User: The target is a HIT family protein from Nocardia, and the binder is a nanobody, each numbered sequentially along its chain.

Target: MVLADELVVVTHRPAQGDWVRPGYLFVEPRRHAATLDRLDDTETIAFARTVRSSISALRQVLEPAHVFTFVAGLSIAGVHLHQHVLTRPVGTARDVAWHNADSPDAPQIHASELDGLCTELAAAMSD

Starting nanobody: QVQLVEYGGGSVQAGGYLRLSCVASGSTPIISTMGWYRQAPGKERELVASITRAGIGLYADSVKGRFTISRDNAKNTVYLQMNSLKPEDTAVYYCAAADKERKEFIYWGQGTQVTVSS

Structure prediction before any mutation:
């Protein structure tokens, strides 16, 4: 987990083995909402500010070439709104698809580094 | 305005190890991520590993678990510890650096030869 408050949670995508693409975050409202238009004004403001802070923290800590944001999977029953926020590291080969977090050609960190990364991202988000 | 110089290349037998270093000089405060590329004869230059100013090291699949990148920001130096070397690691290794604004590797060293014999 990166950060949680009363309205919003930020988590890093978990490692599936010993290695993980760094800087793939999920921003989620705490209350179950299927889509963004189901948030009230207070929740919407908190969600948007958290996405902005997540992008800024990723740029500070990981120095990515690009940061992408998107929402997907909304056609799956029971899926709760979450914003994908993910980085493309400097030096990623151009033929690696930007949305493919599991590509073996994307640069990765060892999974043991993930807790430290989440701590640094949380600190950068409080700035 | 940034110069990069590599050290530590050479020849070893398979299973051996080498440590490369790269010292940056000139307008070094503009440097963000540093890294290592390599190019074998007849192949395209490929990223081996990179490291941010915060010390977050990223690795290509071919070197994961065998190579370790590290960085000393006070000395403007990046290191590549290469363990369990294979003949397939034979290449010219290039130090590279990105600047804070361009978000791509634009500064390059002249390269150092690494040769791994069977």
């Amino acid at each position: 987990m990166v950060l949680a408050d009363e309205l919003v949670v930020v988590t890093h995508r978990p490692a599936q083995g010993d290695w993980v693409r760094p800087g793939y975050l999920f921003v989620e409202p705490r209350r179950h909402a299927a889509t963004l238009d189901r948030l009230d004004d207070t929740e919407t403001i908190a969600f948007a500010r958290t996405v902005r802070s997540s992008i800024s923290a990723l740029r500070q800590v990981l120095e990515p070439a690009h940061v992408f944001t998107f929402v997907a999977g909304l056609s799956i029953a029971g899926v709760h709104l979450h914003q994908h926020v993910l980085t493309r590291p400097v030096g990623t080969a151009r033929d690696v698809a930007w949305h493919n977090a599991d590509s073996p050609d994307a640069p990765q960190i060892h999974a043991s580094e993930l807790d430290g990364l989440c701590t640094e991202l949380a600190a950068a988000m409080s700035d | 305005q940034v110069q990069l110089v590599e050290y530590g290349g050479g020849s070893v037998q398979a299973g051996g190890y080498l440590r490369l270093s790269c010292v940056a000089s000139g307008s070094t405060p503009i440097i963000s991520t540093m890294g290592w590329y390599r190019q074998a004869p007849g192949k395209e230059r490929e990223l081996v590993a990179s490291i941010t100013r915060a010390g977050i090291g990223l690795y290509a699949d071919s070197v994961k678990g065998r190579f370790t990148i590290s960085r000393d920001n006070a000395k403007n130096t990046v290191y590549l510890q290469m363990n369990s070397l294979k003949p397939e690691d034979t290449a010219v290794y290039y130090c590279a650096a990105a600047d804070k604004e361009r978000k791509e590797f634009i500064y390059w060293g002249q390269g150092t030869q690494v040769t791994v014999s069977s």

Expert: All structures and outcomes here are computed rather than measured, so real binding may differ.

User: Is T33→K in the nanobody a gain-of-affinity mutation?

Expert: No, it sharply reduces predicted affinity. T33, in CDR1, hydrogen-bonds to target E63 through both backbone and side chain. Lysine might seem a natural partner for glutamate, yet the variant has no reliable placement on the target. The spot may need a short hydrogen-bonding group more than an opposite charge.

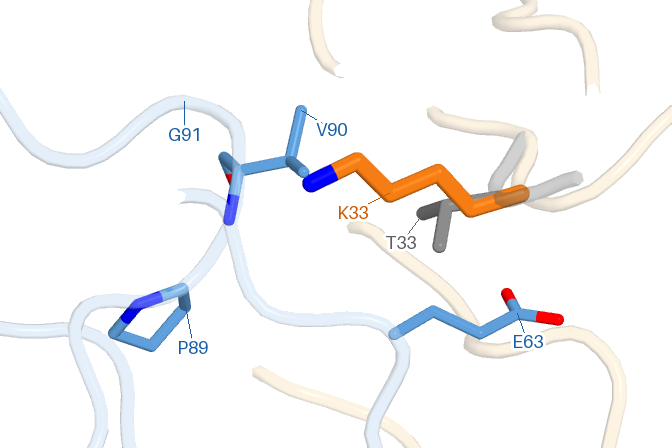
T33→K overlaid on the earlier pose near target E63 and V90, with the old side chain gray, the new one orange and target residues blue. Each close-up shows one of several predicted models, with close polar atoms joined by dashes; a bond that most other predictions lack is treated as absent in the text.

User: Would dropping F105→E mean missing a better binder?

Expert: No, predicted binding declines steeply. F105, in CDR3, rests against target V90 and G91, and with glutamate the binding arrangement becomes uncertain. A carboxylate is probably a poor substitute for an aromatic ring on this uncharged patch.

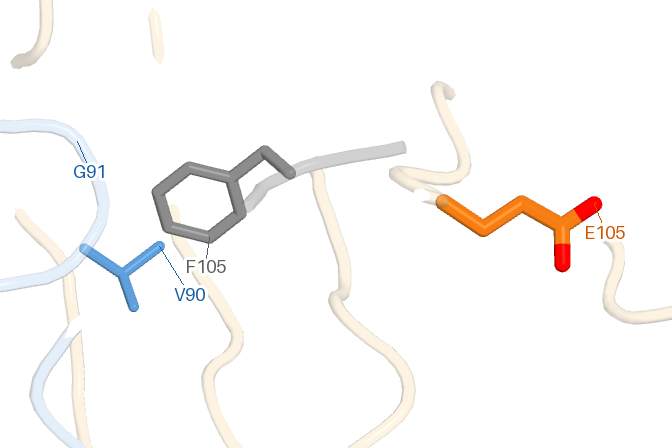
F105→E overlaid on the earlier pose, with target V90 and G91.

User: With L58→W, is binding tightened or loosened?

Expert: Greatly loosened, according to the prediction. L58, in CDR2, nestles among target P22, P89 and P107, whose rings offer a nonpolar surface. Tryptophan yields no dependable complex, perhaps because it is too bulky for that space.

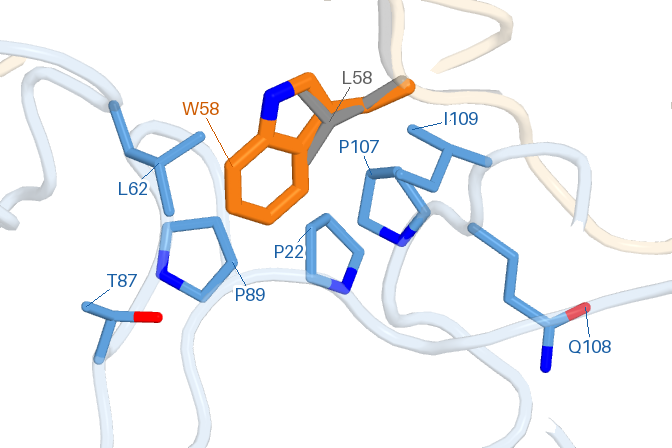
L58→W among target P22, L62, P89, P107 and I109.

User: Does K103→M make the nanobody less effective at binding?

Expert: Yes, it is predicted to be less effective. K103, in CDR3, lies against target A65. Methionine has similar reach but no charge, and it leaves the docking unresolved, which suggests that the charged tip matters.

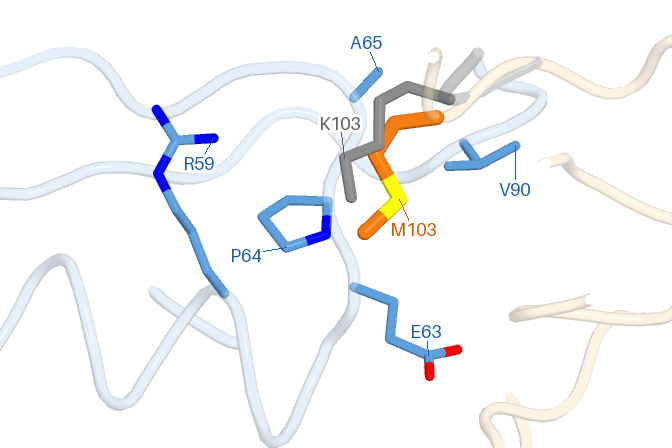
K103→M with target R59, E63, P64, A65 and V90.

User: Does K103→R do anything to binding at all?

Expert: Yes, it strengthens modelled binding, and this variant becomes the parent sequence for the next step. The contacts don't explain the gain: lysine touches target A65, whereas arginine sits near target R59, a like charge that would ordinarily repel it.

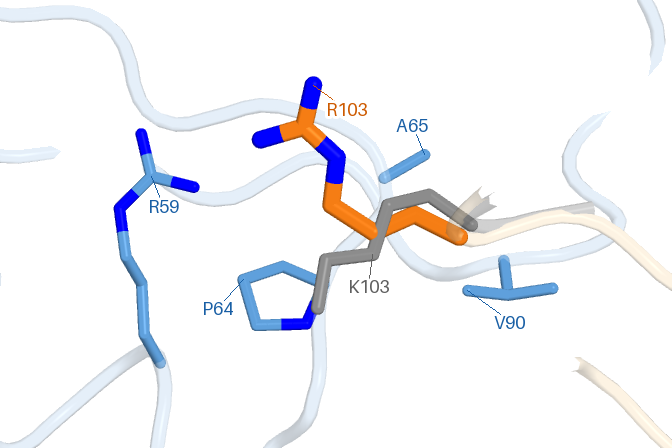
K103→R with target R59, P64, A65 and V90.

User: Is L58→V a gain or a loss, in your view?

Expert: A large predicted loss. In the parent sequence, L58 reaches target P22, P89, P107 and I109, while the valine variant cannot be placed with any certainty. Valine is shorter and branches next to the backbone, so alongside the tryptophan result it suggests that shape matters as well as hydrophobicity.

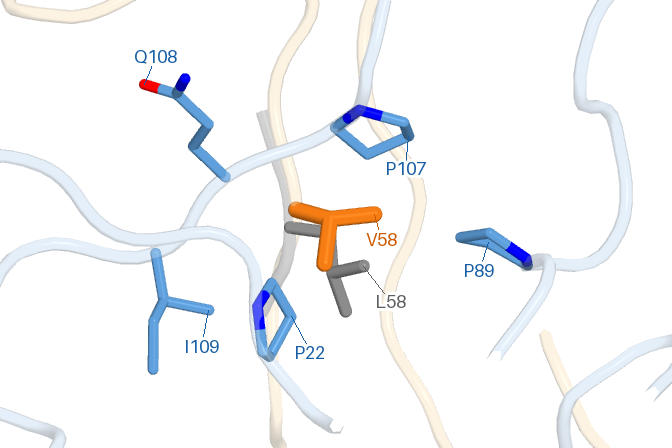
L58→V among target P22, P89, P107 and I109.

User: Does R53→S raise affinity?

Expert: No, predicted affinity is essentially unchanged, and R53 stays. This CDR2 arginine lies along target E63, forming a salt bridge and a backbone hydrogen bond with it. Serine keeps the backbone bond and adds one from its hydroxyl. That may offset losing the salt bridge and the contacts of nanobody T52 with target V61 and E63.

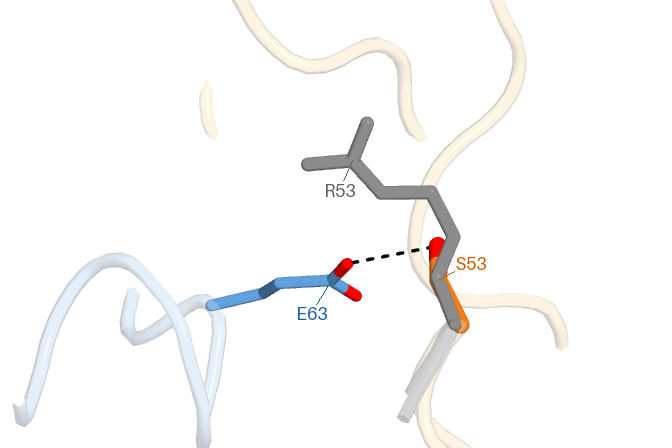
R53→S beside target E63.

User: If I leave R53→Y off the panel, do I miss a better binder?

Expert: No, binding is expected to fall a long way. Arginine's hold on target E63 gives way to an ill-defined complex. Since serine is tolerated, the rigid, bulky ring is a likelier cause than the missing charge.

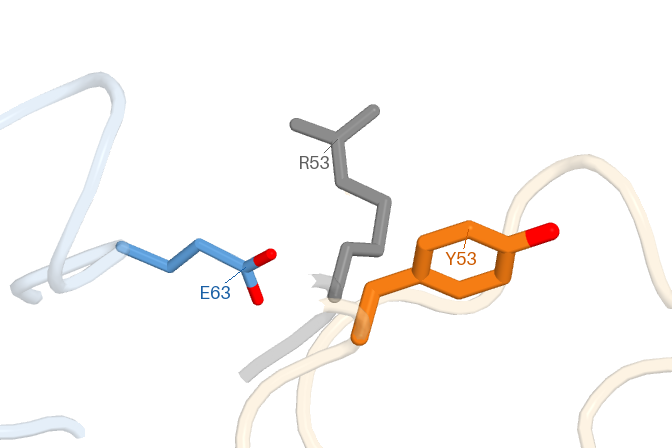
R53→Y beside target E63.

User: Does L58→M tighten or loosen binding?

Expert: It tightens it in the prediction, so M58 joins R103 in the parent sequence. Methionine keeps leucine's contacts with target P22 and P107 but gives up P89 and I109, and nanobody L47 leaves target G91. Those losses don't account for a gain, though a flexible, unbranched chain may settle against the prolines more comfortably than leucine, valine or tryptophan.

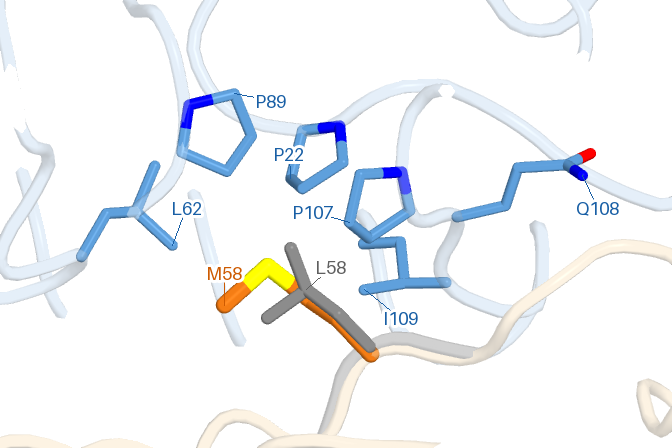
L58→M among target P22, L62, P89, P107 and I109.

User: With M58 in place, does R53→S render the binder less effective?

Expert: No, it is predicted to be about equally effective. Serine again trades the salt bridge to target E63 for a hydrogen bond and preserves the backbone bond, while nanobody T52 loses its contacts with target V61 and E63. The salt bridge seems replaceable, although the parent sequence keeps R53.

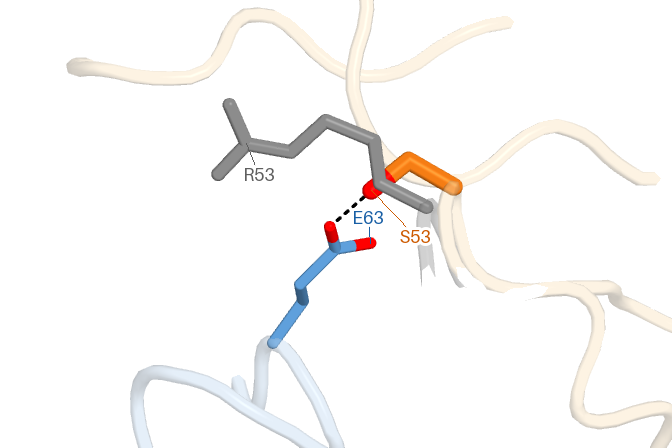
R53→S in the M58 background, beside target E63.

User: Does R103→N have any effect on binding?

Expert: Yes, it greatly weakens predicted binding. Asparagine removes the like-charge pairing with target R59 and hydrogen-bonds to the backbone of target P64. Both look helpful, so the contacts leave this result unexplained. As with methionine, losing the positive charge may be what costs.

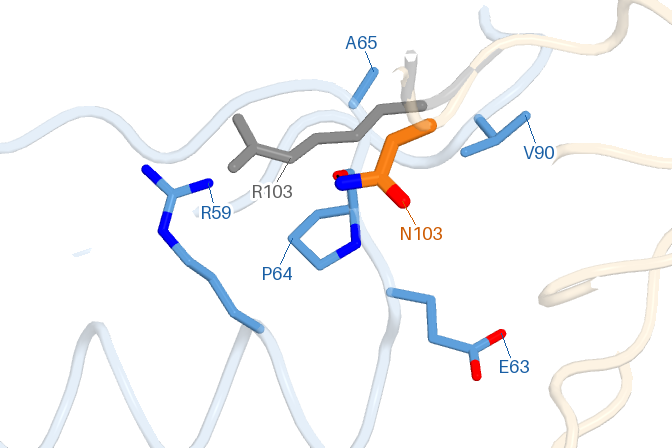
R103→N with target R59, E63, P64, A65 and V90.

User: Would you call T33→D a gain or a loss?

Expert: A heavy loss, as modelled. The hydrogen bonds from T33 to target E63 disappear, and the nanobody docks differently, with D33 just grazing target H80. Repulsion from E63 is plausible, but lysine also fares badly, so threonine's small, neutral, hydroxyl-bearing side chain is probably what suits the site.

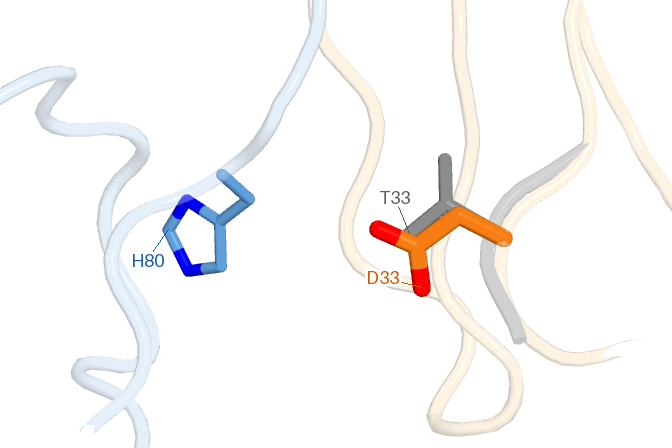
T33→D near target H80, with the old binder overlaid on the new pose.

User: Is I30→R a gain-of-affinity mutation?

Expert: Yes, computed affinity improves, and R30 is carried forward with M58 and R103. Neither isoleucine nor arginine makes a lasting target contact from this CDR1 position, so direct contacts offer no explanation. One possibility is that a polar residue suits the loop better than a hydrophobic one.

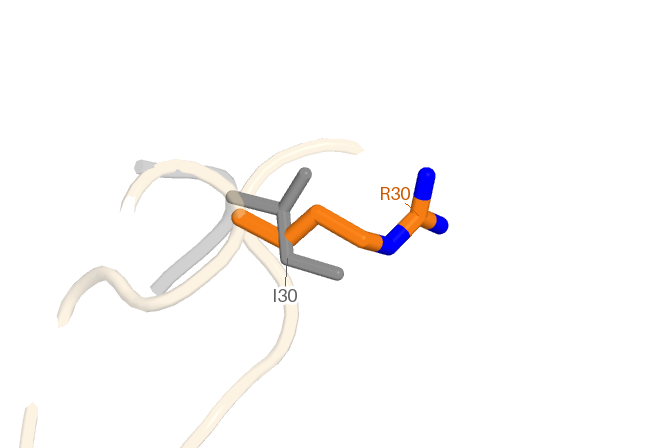
I30→R, with no target residue close enough to be drawn.

User: Would passing over A98→Y mean missing a better binder?

Expert: No, predicted binding drops markedly. A98, in CDR3, only brushes target V90, whereas tyrosine presses against target E63. New contacts appear, from nanobody S32, L47 and M58 to target E63, P107 and I109 respectively. However, nanobody T52 loses its hydrogen bond to the target V61 backbone and its contacts with L62 and E63. The large ring seems to shift the interface at the expense of T52.

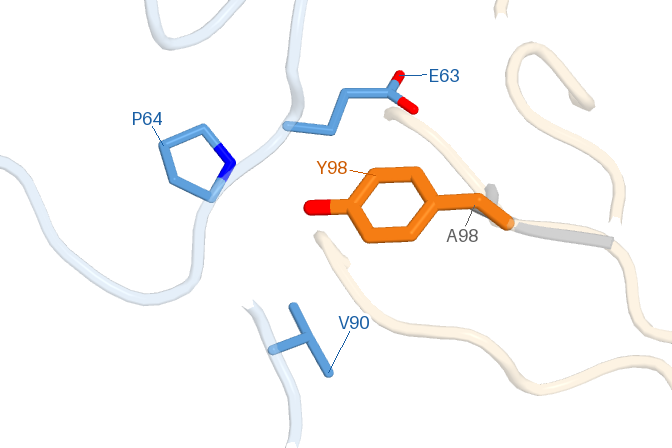
A98→Y near target E63, P64 and V90, with the old binder overlaid on the new pose.

User: With Y59→R in the nanobody, is binding tighter or looser?

Expert: Seemingly neither, going by the prediction, so Y59 stays. Both residues at this CDR2 position make a backbone-to-backbone hydrogen bond with target Q108. Arginine adds contact with target W19 and a salt bridge to target E113 for no net benefit, perhaps because pairing the charges only repays the cost of taking them out of water.

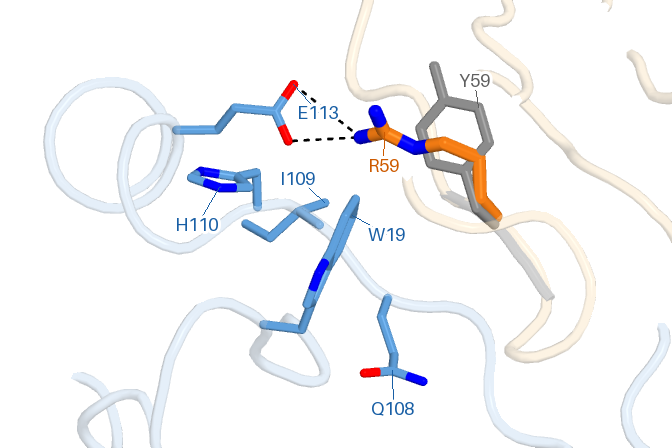
Y59→R with target W19, Q108, I109, H110 and E113.

User: Does R103→G make the binder less effective?

Expert: Yes, it is expected to bind less well. In the current parent sequence, R103 leans on target A65 while remaining near target R59. Glycine, with no side chain, merely skims target A65 and V90. The variants here together suggest a preference for a long, positive side chain, though it is unclear why glycine costs less than asparagine.

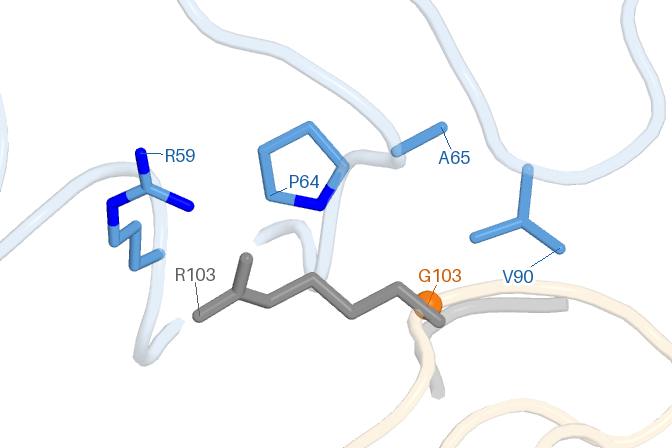
R103→G with target R59, P64, A65 and V90.

User: Does R53→E change binding at all?

Expert: Yes, it weakens it in the prediction. Glutamate still lies against target E63 and keeps the backbone hydrogen bond, but the salt bridge becomes a meeting of negative charges. Given that neutral serine is tolerated, repulsion is the likely cause.

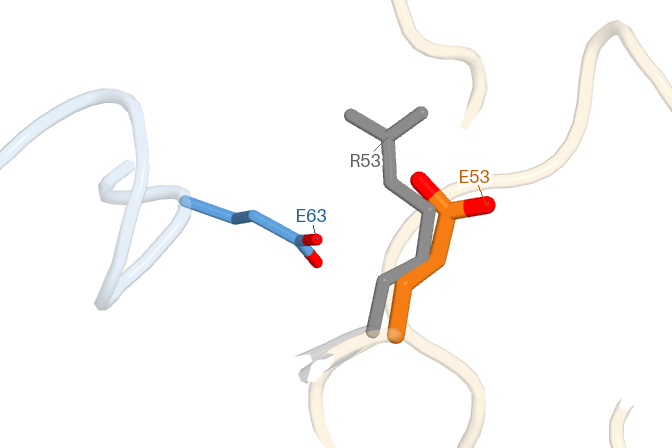
R53→E beside target E63.

User: Is S32→R a gain or a loss for binding?

Expert: A predicted loss. S32, in CDR1, has only glancing contact with target E63. Arginine settles against that glutamate, but nanobody R53 loses its salt bridge and packing there, and nanobody I56 parts from target V61. The new arginine may crowd a site that is already well served.

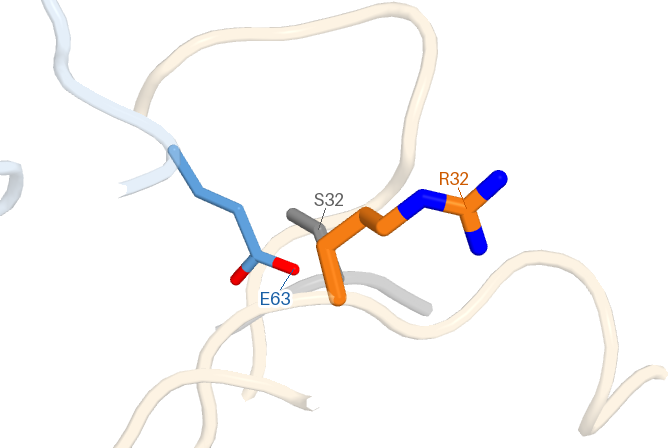
S32→R beside target E63.

User: Which design comes out best overall?

Expert: The one carrying I30→R + L58→M + K103→R, which is predicted to bind far better than the starting nanobody.

Final sequence: QVQLVEYGGGSVQAGGYLRLSCVASGSTPRISTMGWYRQAPGKERELVASITRAGIGMYADSVKGRFTISRDNAKNTVYLQMNSLKPEDTAVYYCAAADKERREFIYWGQGTQVTVSS

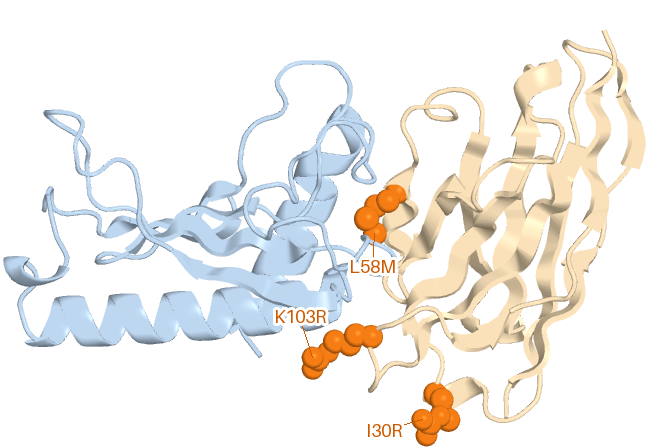
The whole final complex, with the target pale blue, the binder pale orange and the side chains from I30→R + L58→M + K103→R as orange spheres.

User: What does this target want from a binder?

Expert: The predictions favor hydrogen bonds around target E63, flanked by well-fitted nonpolar contacts. E63 is held by threonine at nanobody position 33 and by arginine at 53, where serine does about as well. Nearby, nanobody T52 bonds to the target V61 backbone, and I56 covers target V61, L62 and L117, though neither nanobody residue is varied here.

On the nonpolar side, the predictions favor flexible methionine at nanobody position 58 against target P22 and P107, and keeping F105 against target V90 and G91. Nanobody position 59 bonds to target Q108 through its backbone and accepts tyrosine or arginine, while framework K64 engages target W19 and Q108. Arginine is also preferred at nanobody positions 103 and 30, for reasons the contacts leave open.

The changes to avoid in the nanobody, as modelled, are bulky aromatics at 53, 58 or 98, short branched valine at 58, either charge at 33, glutamate at 53 or 105, uncharged replacements at 103, and an extra arginine at 32 competing for target E63.